# Substitutions in a minibinder against a Cryomyces minteri AA1-like domain

The binder covers a surface formed mostly by β-strands, where aromatic and small side chains are bordered by lysines and polar groups. This surface belongs to the target, an AA1-like domain-containing protein from Cryomyces minteri, and the 64-residue minibinder meets it chiefly through two helices.

Target sequence: MRLAALASSTLFTLATAAPVLEKRFVEETPWHLTKFFAFTAAPGPDGVSAISFHFCDTNAGIEVETECSRTLPPGSGRSPVDPDTYYPCKNATVRFQFKGCREELQGFFQARRVGPPGLDVVTAFGSANTTLQIVESDAGTKAWSKSIDVPITALIA

Starting binder: DRIVLNFGDPDYTLEDLIDQIIDQLEEIDDEDLDNITYTLTIGDQTFTSEDLGRIFAFFLKQQQ

Backbone model:
């Protein structure tokens, strides 16, 4: 009985330090992707598949801008990305996942951005269906867009 | 329509190459996109858009 009063205070003091984000922002500005380019090379020994885009987060207090890209070794003959994998950008606080063009020439883009260094680290997740210009040839399939907006859908501390 | 790619700067990256392709694609009317020909010239060598994956492979090999 006596031990419960003191032991309860002692046992729970270390677990409750998780910060409560009282100022959890819904970040209002979507991420802006520009010069989005994905190429899936046709099967063959010399084809290189690649993906590239510029990532920009202009939300106040964040302001992250980086290049995101990936290439496969020649002859892979498949999408430049595994649809279930997050890949780092040049600034590794940004990671992206792309589920390539499916039916109707659309893809699905997701990203996560770890917040800047500070007292509270926030990870933002964003996702969007992508509408892409698709050009198919004997060399492969290229999908591109001048710009894509990616709404932020979750902030996690 | 032809996309002409410049390569000669040792600091030129794959991102720069792809940006150059996209910049030139953006200048083409949507109705003409199916007829695009890429041309990459490095020294005396010329590659065409039928070889886009080869263009990337050749460029990456030159970077090593």
């Amino acid at each position: 009985m006596r031990l419960a009063a003191l032991a309860s205070s002692t046992l729970f003091t270390l677990a409750t330090a998780a910060p409560v984000l009282e100022k959890r922002f819904v970040e209002e500005t979507p991420w802006h992707l520009t010069k989005f380019f994905a190429f899936t090379a046709a099967p063959g020994p010399d084809g290189v598949s690649a993906i590239s885009f510029h990532f920009c987060d202009t939300n106040a207090g964040i302001e992250v801008e980086t290049e995101c890209s990936r290439t496969l070794p020649p002859g892979s003959g498949r999408s430049p990305v595994d649809p279930d994998t997050y890949y780092p950008c040049k600034n590794a606080t940004v990671r992206f996942q792309f589920k390539g063009c499916r039916e109707e020439l659309q893809g699905f883009f997701q990203a996560r951005r770890v917040g800047p260094p500070g007292l509270d680290v926030v990870t933002a997740f964003g996702s969007a269906n992508t509408t892409l210009q698709i050009v198919e040839s004997d060399a492969g399939t290229k999908a591109w867009s001048k710009s894509i907006d990616v709404p932020i859908t979750a902030l996690i501390a | 329509d032809r996309i002409v790619l410049n390569f000669g700067d040792p600091d030129y990256t794959l991102e720069d190459l792809i940006d150059q392709i996209i910049d030139q694609l953006e200048e083409i009317d949507d109705e003409d996109l199916d007829n695009i020909t890429y041309t990459l010239t490095i020294g005396d060598q010329t590659f065409t858009s039928e070889d886009l994956g080869r263009i990337f492979a050749f460029f990456l090999k030159q970077q090593q």

All structures here are computed, so every effect on binding is a prediction rather than a measurement. Each variant is made from, and compared with, the best design so far, called the parent.

## 1. F56Q

Binder F56, in helix 2, rests against target F37, F39, V48 and A50. Substituting glutamine is predicted to diminish binding sharply. The variant has no reliable placement, probably because a polar amide is a poor partner for this nonpolar patch.

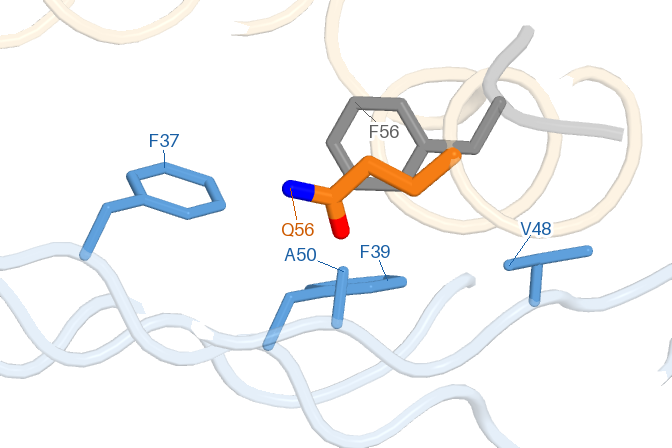
F56Q laid onto the parent's pose near F37, F39, V48 and A50, with the old side chain gray, the new one orange and target residues blue. Throughout, dashed lines are the polar contacts of just the one model drawn; a bond that most other predictions lack is treated as absent in the text.

## 2. E15V and D19S

In helix 1, E15 hydrogen-bonds to target S69, while D19 touches target K35 and lies near the like-charged E67. With both replaced, the design is less likely to bind, by the model, and its position is uncertain. Losing the hydrogen bond may outweigh any relief of repulsion, but the two effects cannot be separated.

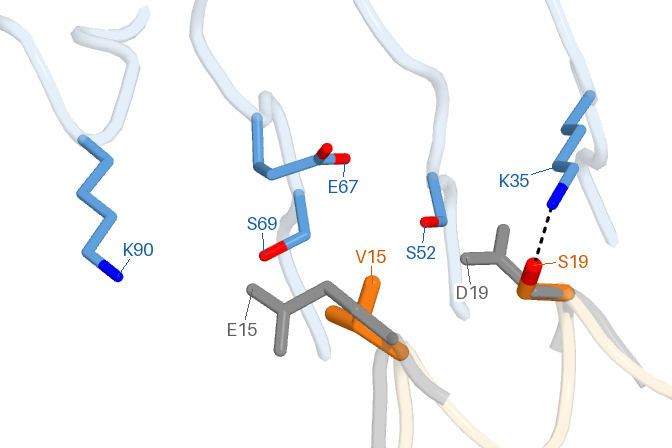
E15V and D19S with target K35, S52, E67, S69 and K90.

## 3. R2E and E15V

R2, in strand 1, has no lasting target contact, and E15 bonds to target S69. This pair is predicted to diminish binding, and no dependable pose emerges. Sharing E15V with variant 2 suggests that valine is unfavorable in this parent, though neither variant tests it alone.

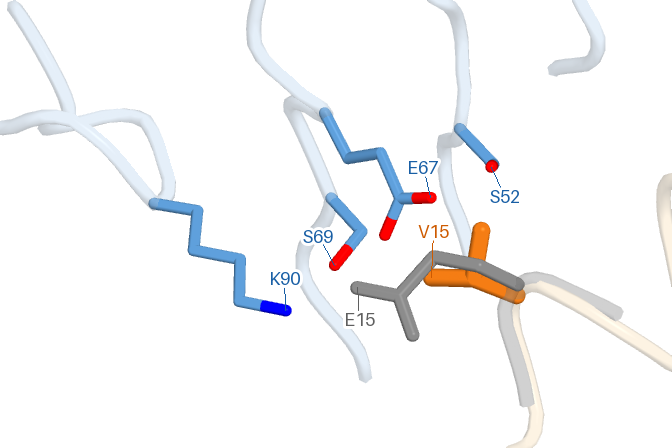
E15V with target S52, E67, S69 and K90.

## 4. L60K

L60, in helix 2, leans on target V48. By the model, the lysine variant is far less likely to bind. Its docking is unresolved, and a charged amine plausibly fits badly against a nonpolar valine.

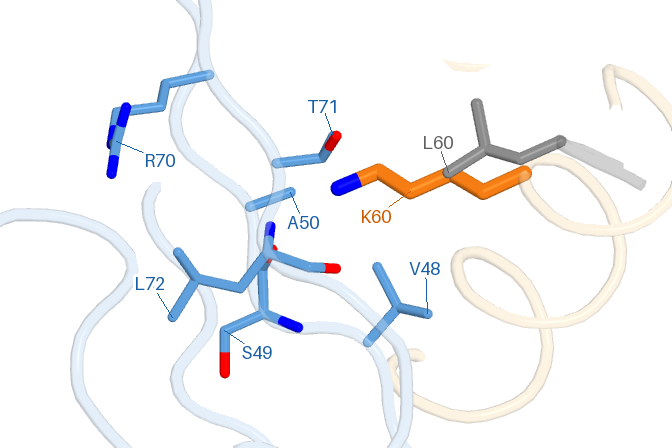
L60K laid onto the parent's pose near target V48, A50, R70 and T71.

## 5. F56M

Methionine replaces the ring that meets target F37, F39, V48 and A50. Predicted binding falls steeply, leaving no trustworthy pose. Because methionine is also nonpolar, the site seems to need more than hydrophobicity, perhaps a flat, rigid shape.

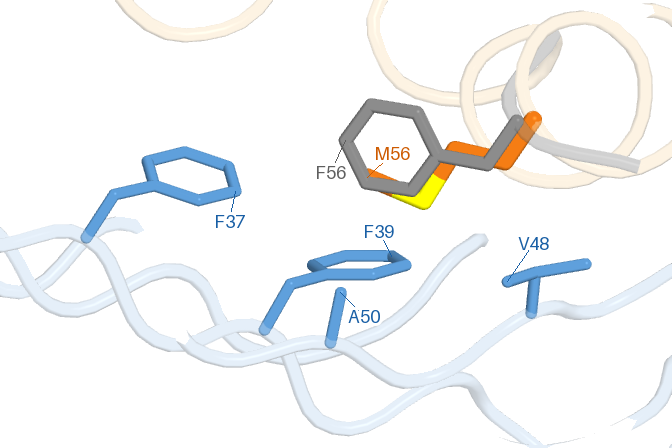
F56M with target F37, F39, V48 and A50.

## 6. Y38E

Y38, in strand 2, hydrogen-bonds to target K142. Glutamate here makes binding much less likely in the model, which cannot place the binder with confidence. Although its charge complements lysine, glutamate may lack the reach or bulk of tyrosine.

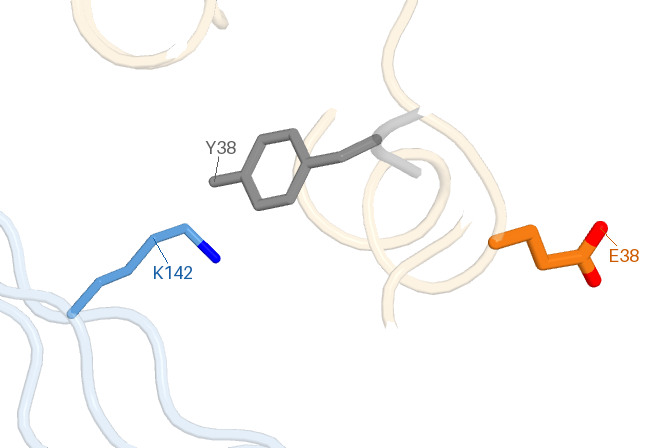
Y38E laid onto the parent's pose near target K142.

## 7. E26D

E26, in helix 1, lies against target K146. Shortening it to aspartate is predicted to diminish binding. The resulting pose is uncertain, but with the charge unchanged, lost reach or aspartate's weaker preference for helices could be responsible.

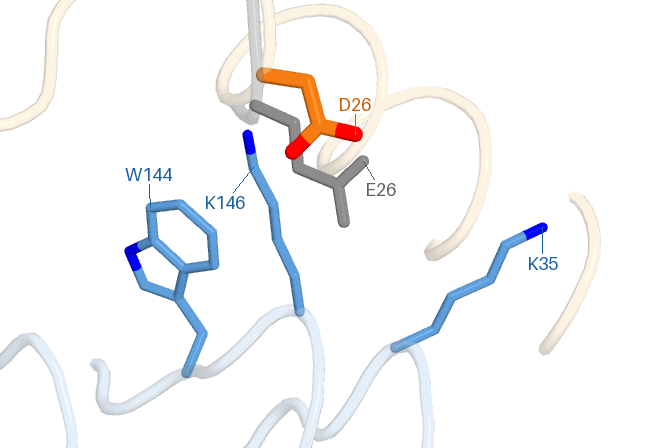
E26D with target K35, W144 and K146.

## 8. F56L

Leucine takes the place of F56 against target F37, F39, V48 and A50. The variant is less likely to bind, by the model, though the loss is milder than with glutamine or methionine. No firm pose results. Leucine may replace part of the ring's bulk without matching its flat face.

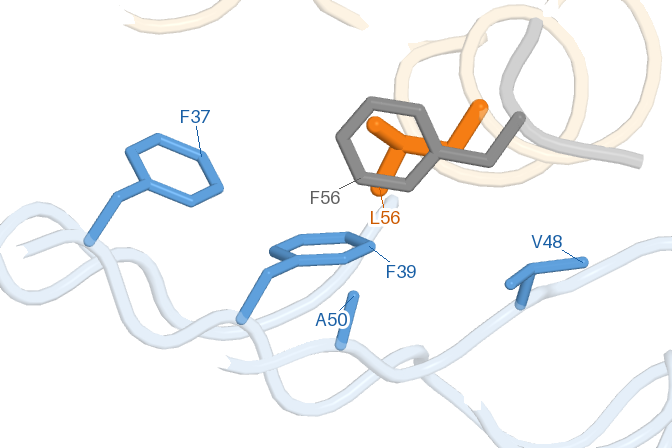
F56L with target F37, F39, V48 and A50.

## 9. I18M and E50G

I18, in helix 1, contacts target F37 and S52, and the binder's loop residue E50 only grazes target A139. Together the substitutions are predicted to diminish binding greatly. The binding arrangement is unclear. Methionine could loosen the fit and glycine could loosen the loop, but neither is tested separately.

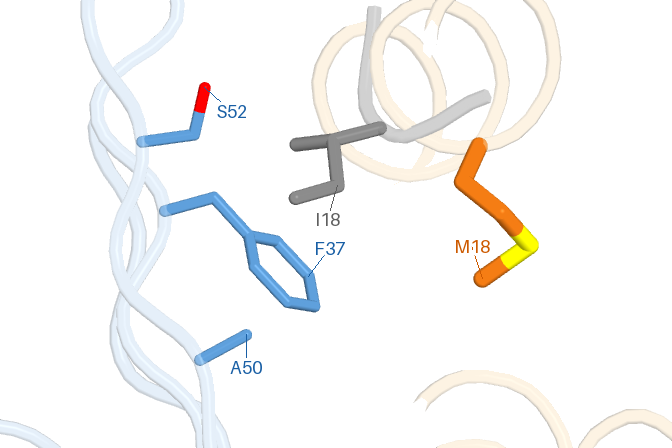
I18M laid onto the parent's pose near target F37, A50 and S52.

## 10. I22V

I22, in helix 1, sits against target K35, F37 and W144. Trimming it to valine is predicted to boost binding greatly, and this variant becomes the parent.

V22 keeps K35 and F37 but no longer reaches W144. Elsewhere, binder E15, D19 and L25 gain contacts with target E67, H54 and F37, respectively, while binder L14 leaves target T71. Removing one methyl group apparently lets the helix settle more favorably onto the strands.

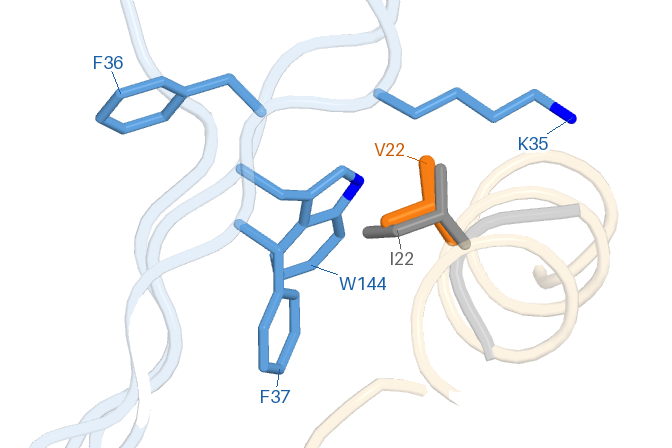
I22V with target K35, F36, F37 and W144.

## 11. L33F and Y38R

The loop residue L33 touches target V135 and W144, while Y38 only brushes target K142 in this parent. The double variant is far less likely to bind, by the model, and lacks a reliable pose. Phenylalanine may crowd its site, arginine may repel K142, or both.

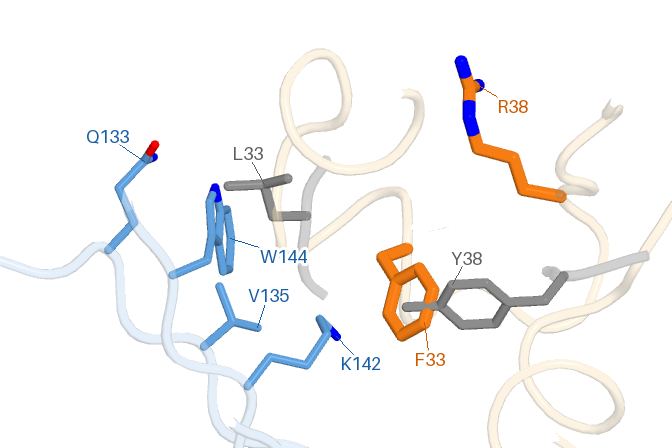
L33F and Y38R laid onto the parent's pose near target Q133, V135, K142 and W144.

## 12. L52F and L60F

In helix 2, L52 meets target F37, F39 and K142, and L60 meets target V48 and T71. Enlarging both brings a large drop in predicted binding. The phenylalanines keep those partners, but in helix 1, E15 loses its packing against target S69, and D19 loses target H54, hydrogen bond included. The added bulk may push the neighboring helix out of position.

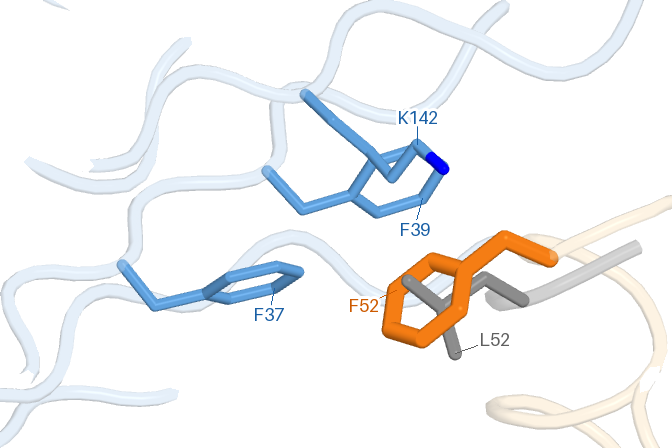
L52F with target F37, F39 and K142.

## 13. I21Y

I21, in helix 1, touches target F37. With tyrosine here, the model makes binding much less likely. Y21 still reaches F37, but binder L25 no longer does, which suggests that the larger ring disturbs the packing around it.

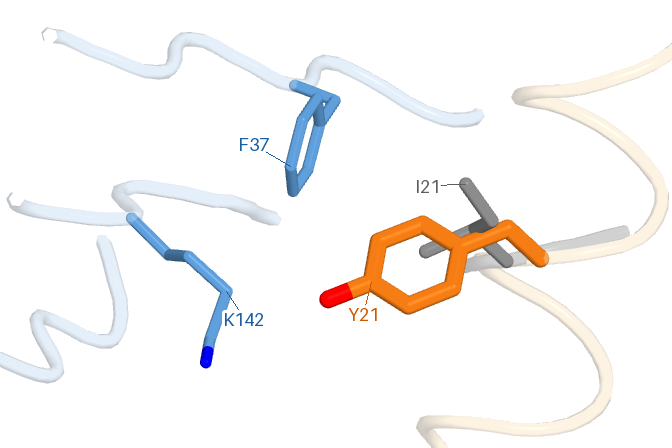
I21Y with target F37 and K142.

## 14. E15V and D51N

In this parent, E15 touches target E67, hydrogen-bonds to S69 and forms a salt bridge with K90. The binder's loop residue D51 rests on target A139. The pair is predicted to boost binding, and both substitutions are carried forward.

V15 gives up the polar bonds and lies against target H54 and E67, while N51 stays on A139. Binder L14 gains target S69 and T71. Removing a negative charge beside E67 may help, but E15V also appears in the unfavorable variants 2 and 3. The difference could come from D51N, from V22 in the parent, or from the absence of the earlier accompanying substitutions.

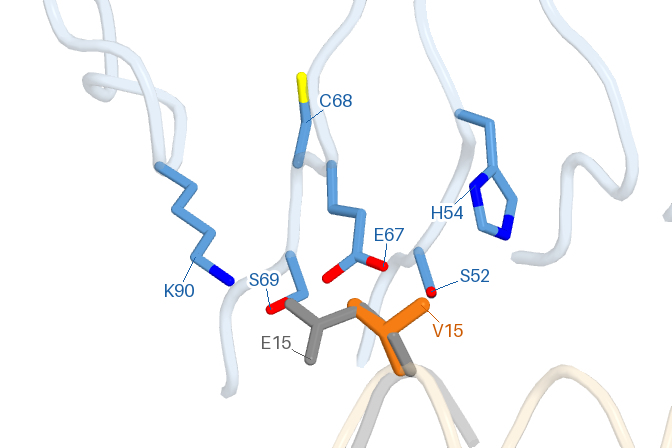
E15V with target S52, H54, E67, C68, S69 and K90.

## 15. R54K

R54, in helix 2, forms a salt bridge with target D46. Lysine leaves predicted binding essentially unchanged, so the parent is retained. K54 touches D46 without the bridge, suggesting that this bond matters little as long as a positive side chain stays nearby.

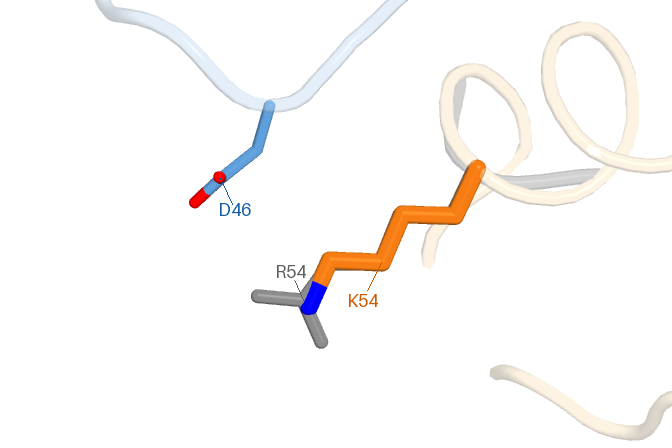
R54K with target D46.

## 16. F56I

F56 still spans target F37, F39, V48 and A50 in the current parent. Isoleucine is predicted to diminish binding severely. I56 retains only V48, and binder L14 loses target S69. As with the earlier replacements, a nonaromatic side chain seems unable to cover the patch as the ring does.

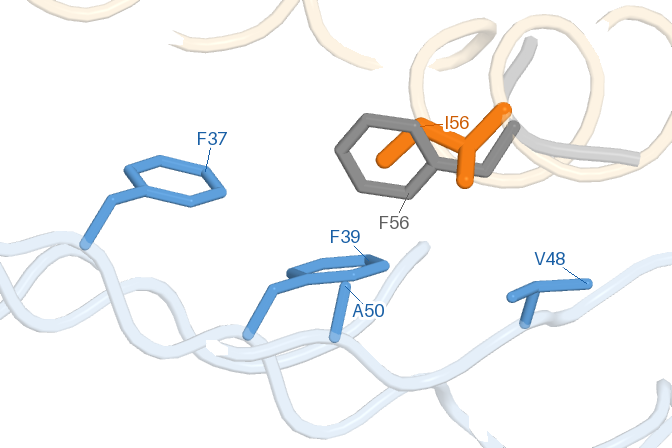
F56I with target F37, F39, V48 and A50.

## 17. L14Q and N51L

L14, in helix 1, lies along target S69, R70 and T71, and N51 touches target A139. The model finds this variant far less likely to bind and gives it no settled position. Glutamine may weaken the helix's packing, or leucine may suit the loop poorly; their contributions are unresolved.

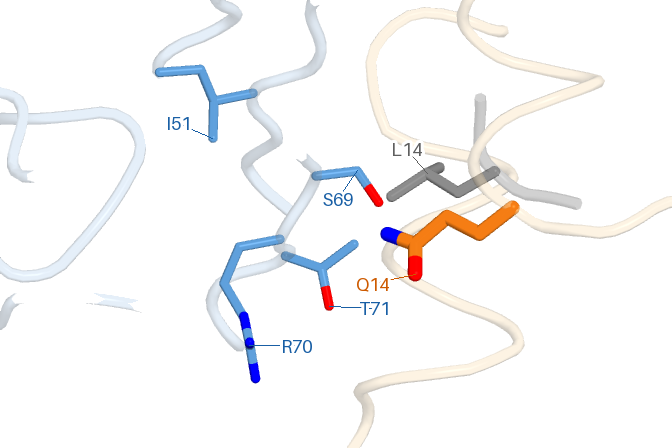
L14Q laid onto the parent's pose near target I51, S69, R70 and T71.

## 18. I18L and E50S

I18 contacts target F37 and S52, while binder E50 skims target A139. The variant is about as likely to bind as the parent, by the model, and is not carried forward. Both new residues keep the same contacts. Leucine probably fills the space much as isoleucine does, and the glutamate appears dispensable.

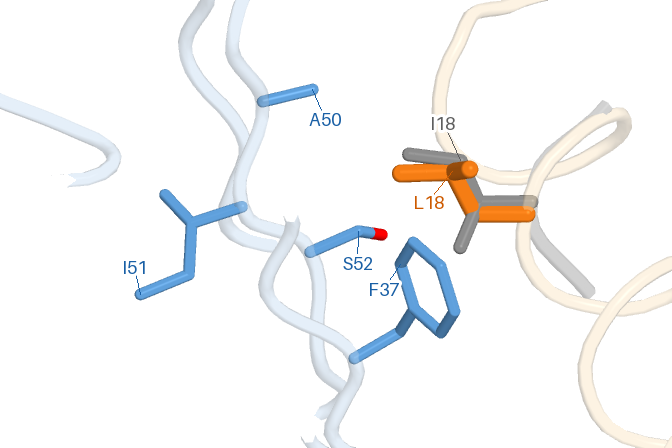
I18L with target F37, A50, I51 and S52.

## 19. L33H and Y38E

L33 lies against target V135 and W144, and Y38 hydrogen-bonds to target K142. Replacing both is predicted to diminish binding markedly, with no credible pose. Y38E alone is strongly unfavorable in variant 6 and could account for the loss, so the effect of histidine remains unknown.

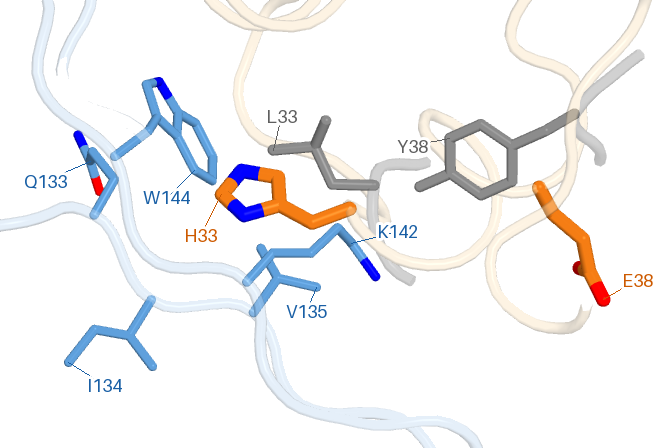
L33H and Y38E with target Q133, V135, K142 and W144.

## The resulting design

The best design overall is variant 14, carrying E15V, I22V and D51N. By the model it is far more likely to bind than the starting binder, and its interface is predicted with confidence.

Final binder: DRIVLNFGDPDYTLVDLIDQIVDQLEEIDDEDLDNITYTLTIGDQTFTSENLGRIFAFFLKQQQ

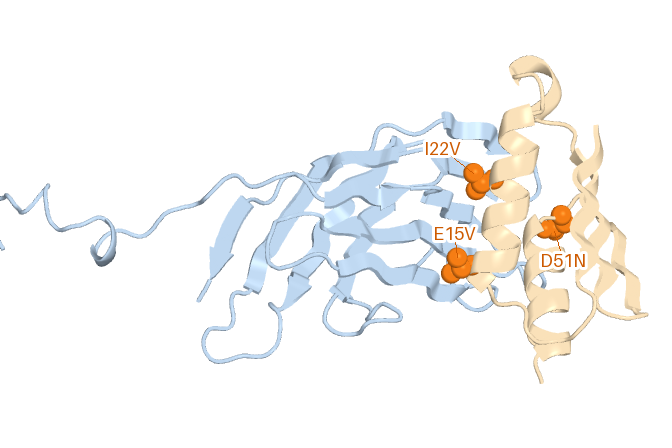
The whole final complex, with the target pale blue, the binder pale orange and side chains that differ from the start as orange spheres.

## What this target wants from a binder

The predictions favor close nonpolar packing around target F37 and F39. Binder position 56 needs phenylalanine among the residues tried. Around it, moderate aliphatic side chains are preferred: valine at 22, isoleucine at 21, and isoleucine or leucine at 18. Leucines at 14, 25, 33, 52 and 60 complete the contact surface, although only L60 is tested alone.

At the rim, the predictions favor tyrosine at 38 beside target K142 and glutamate over aspartate at 26 beside K146. Arginine and lysine serve about equally at 54, near target D46. V15 and N51 are supported only as a pair, alongside V22. The final model also links binder D19, D23 and D30 to target H54, K35 and Q133, respectively, though these bonds are not tested individually.

The changes to avoid, by the model, are polar or charged groups at 56 or 60, glutamate at 38, and added aromatic bulk at 21 or at 52 and 60 together.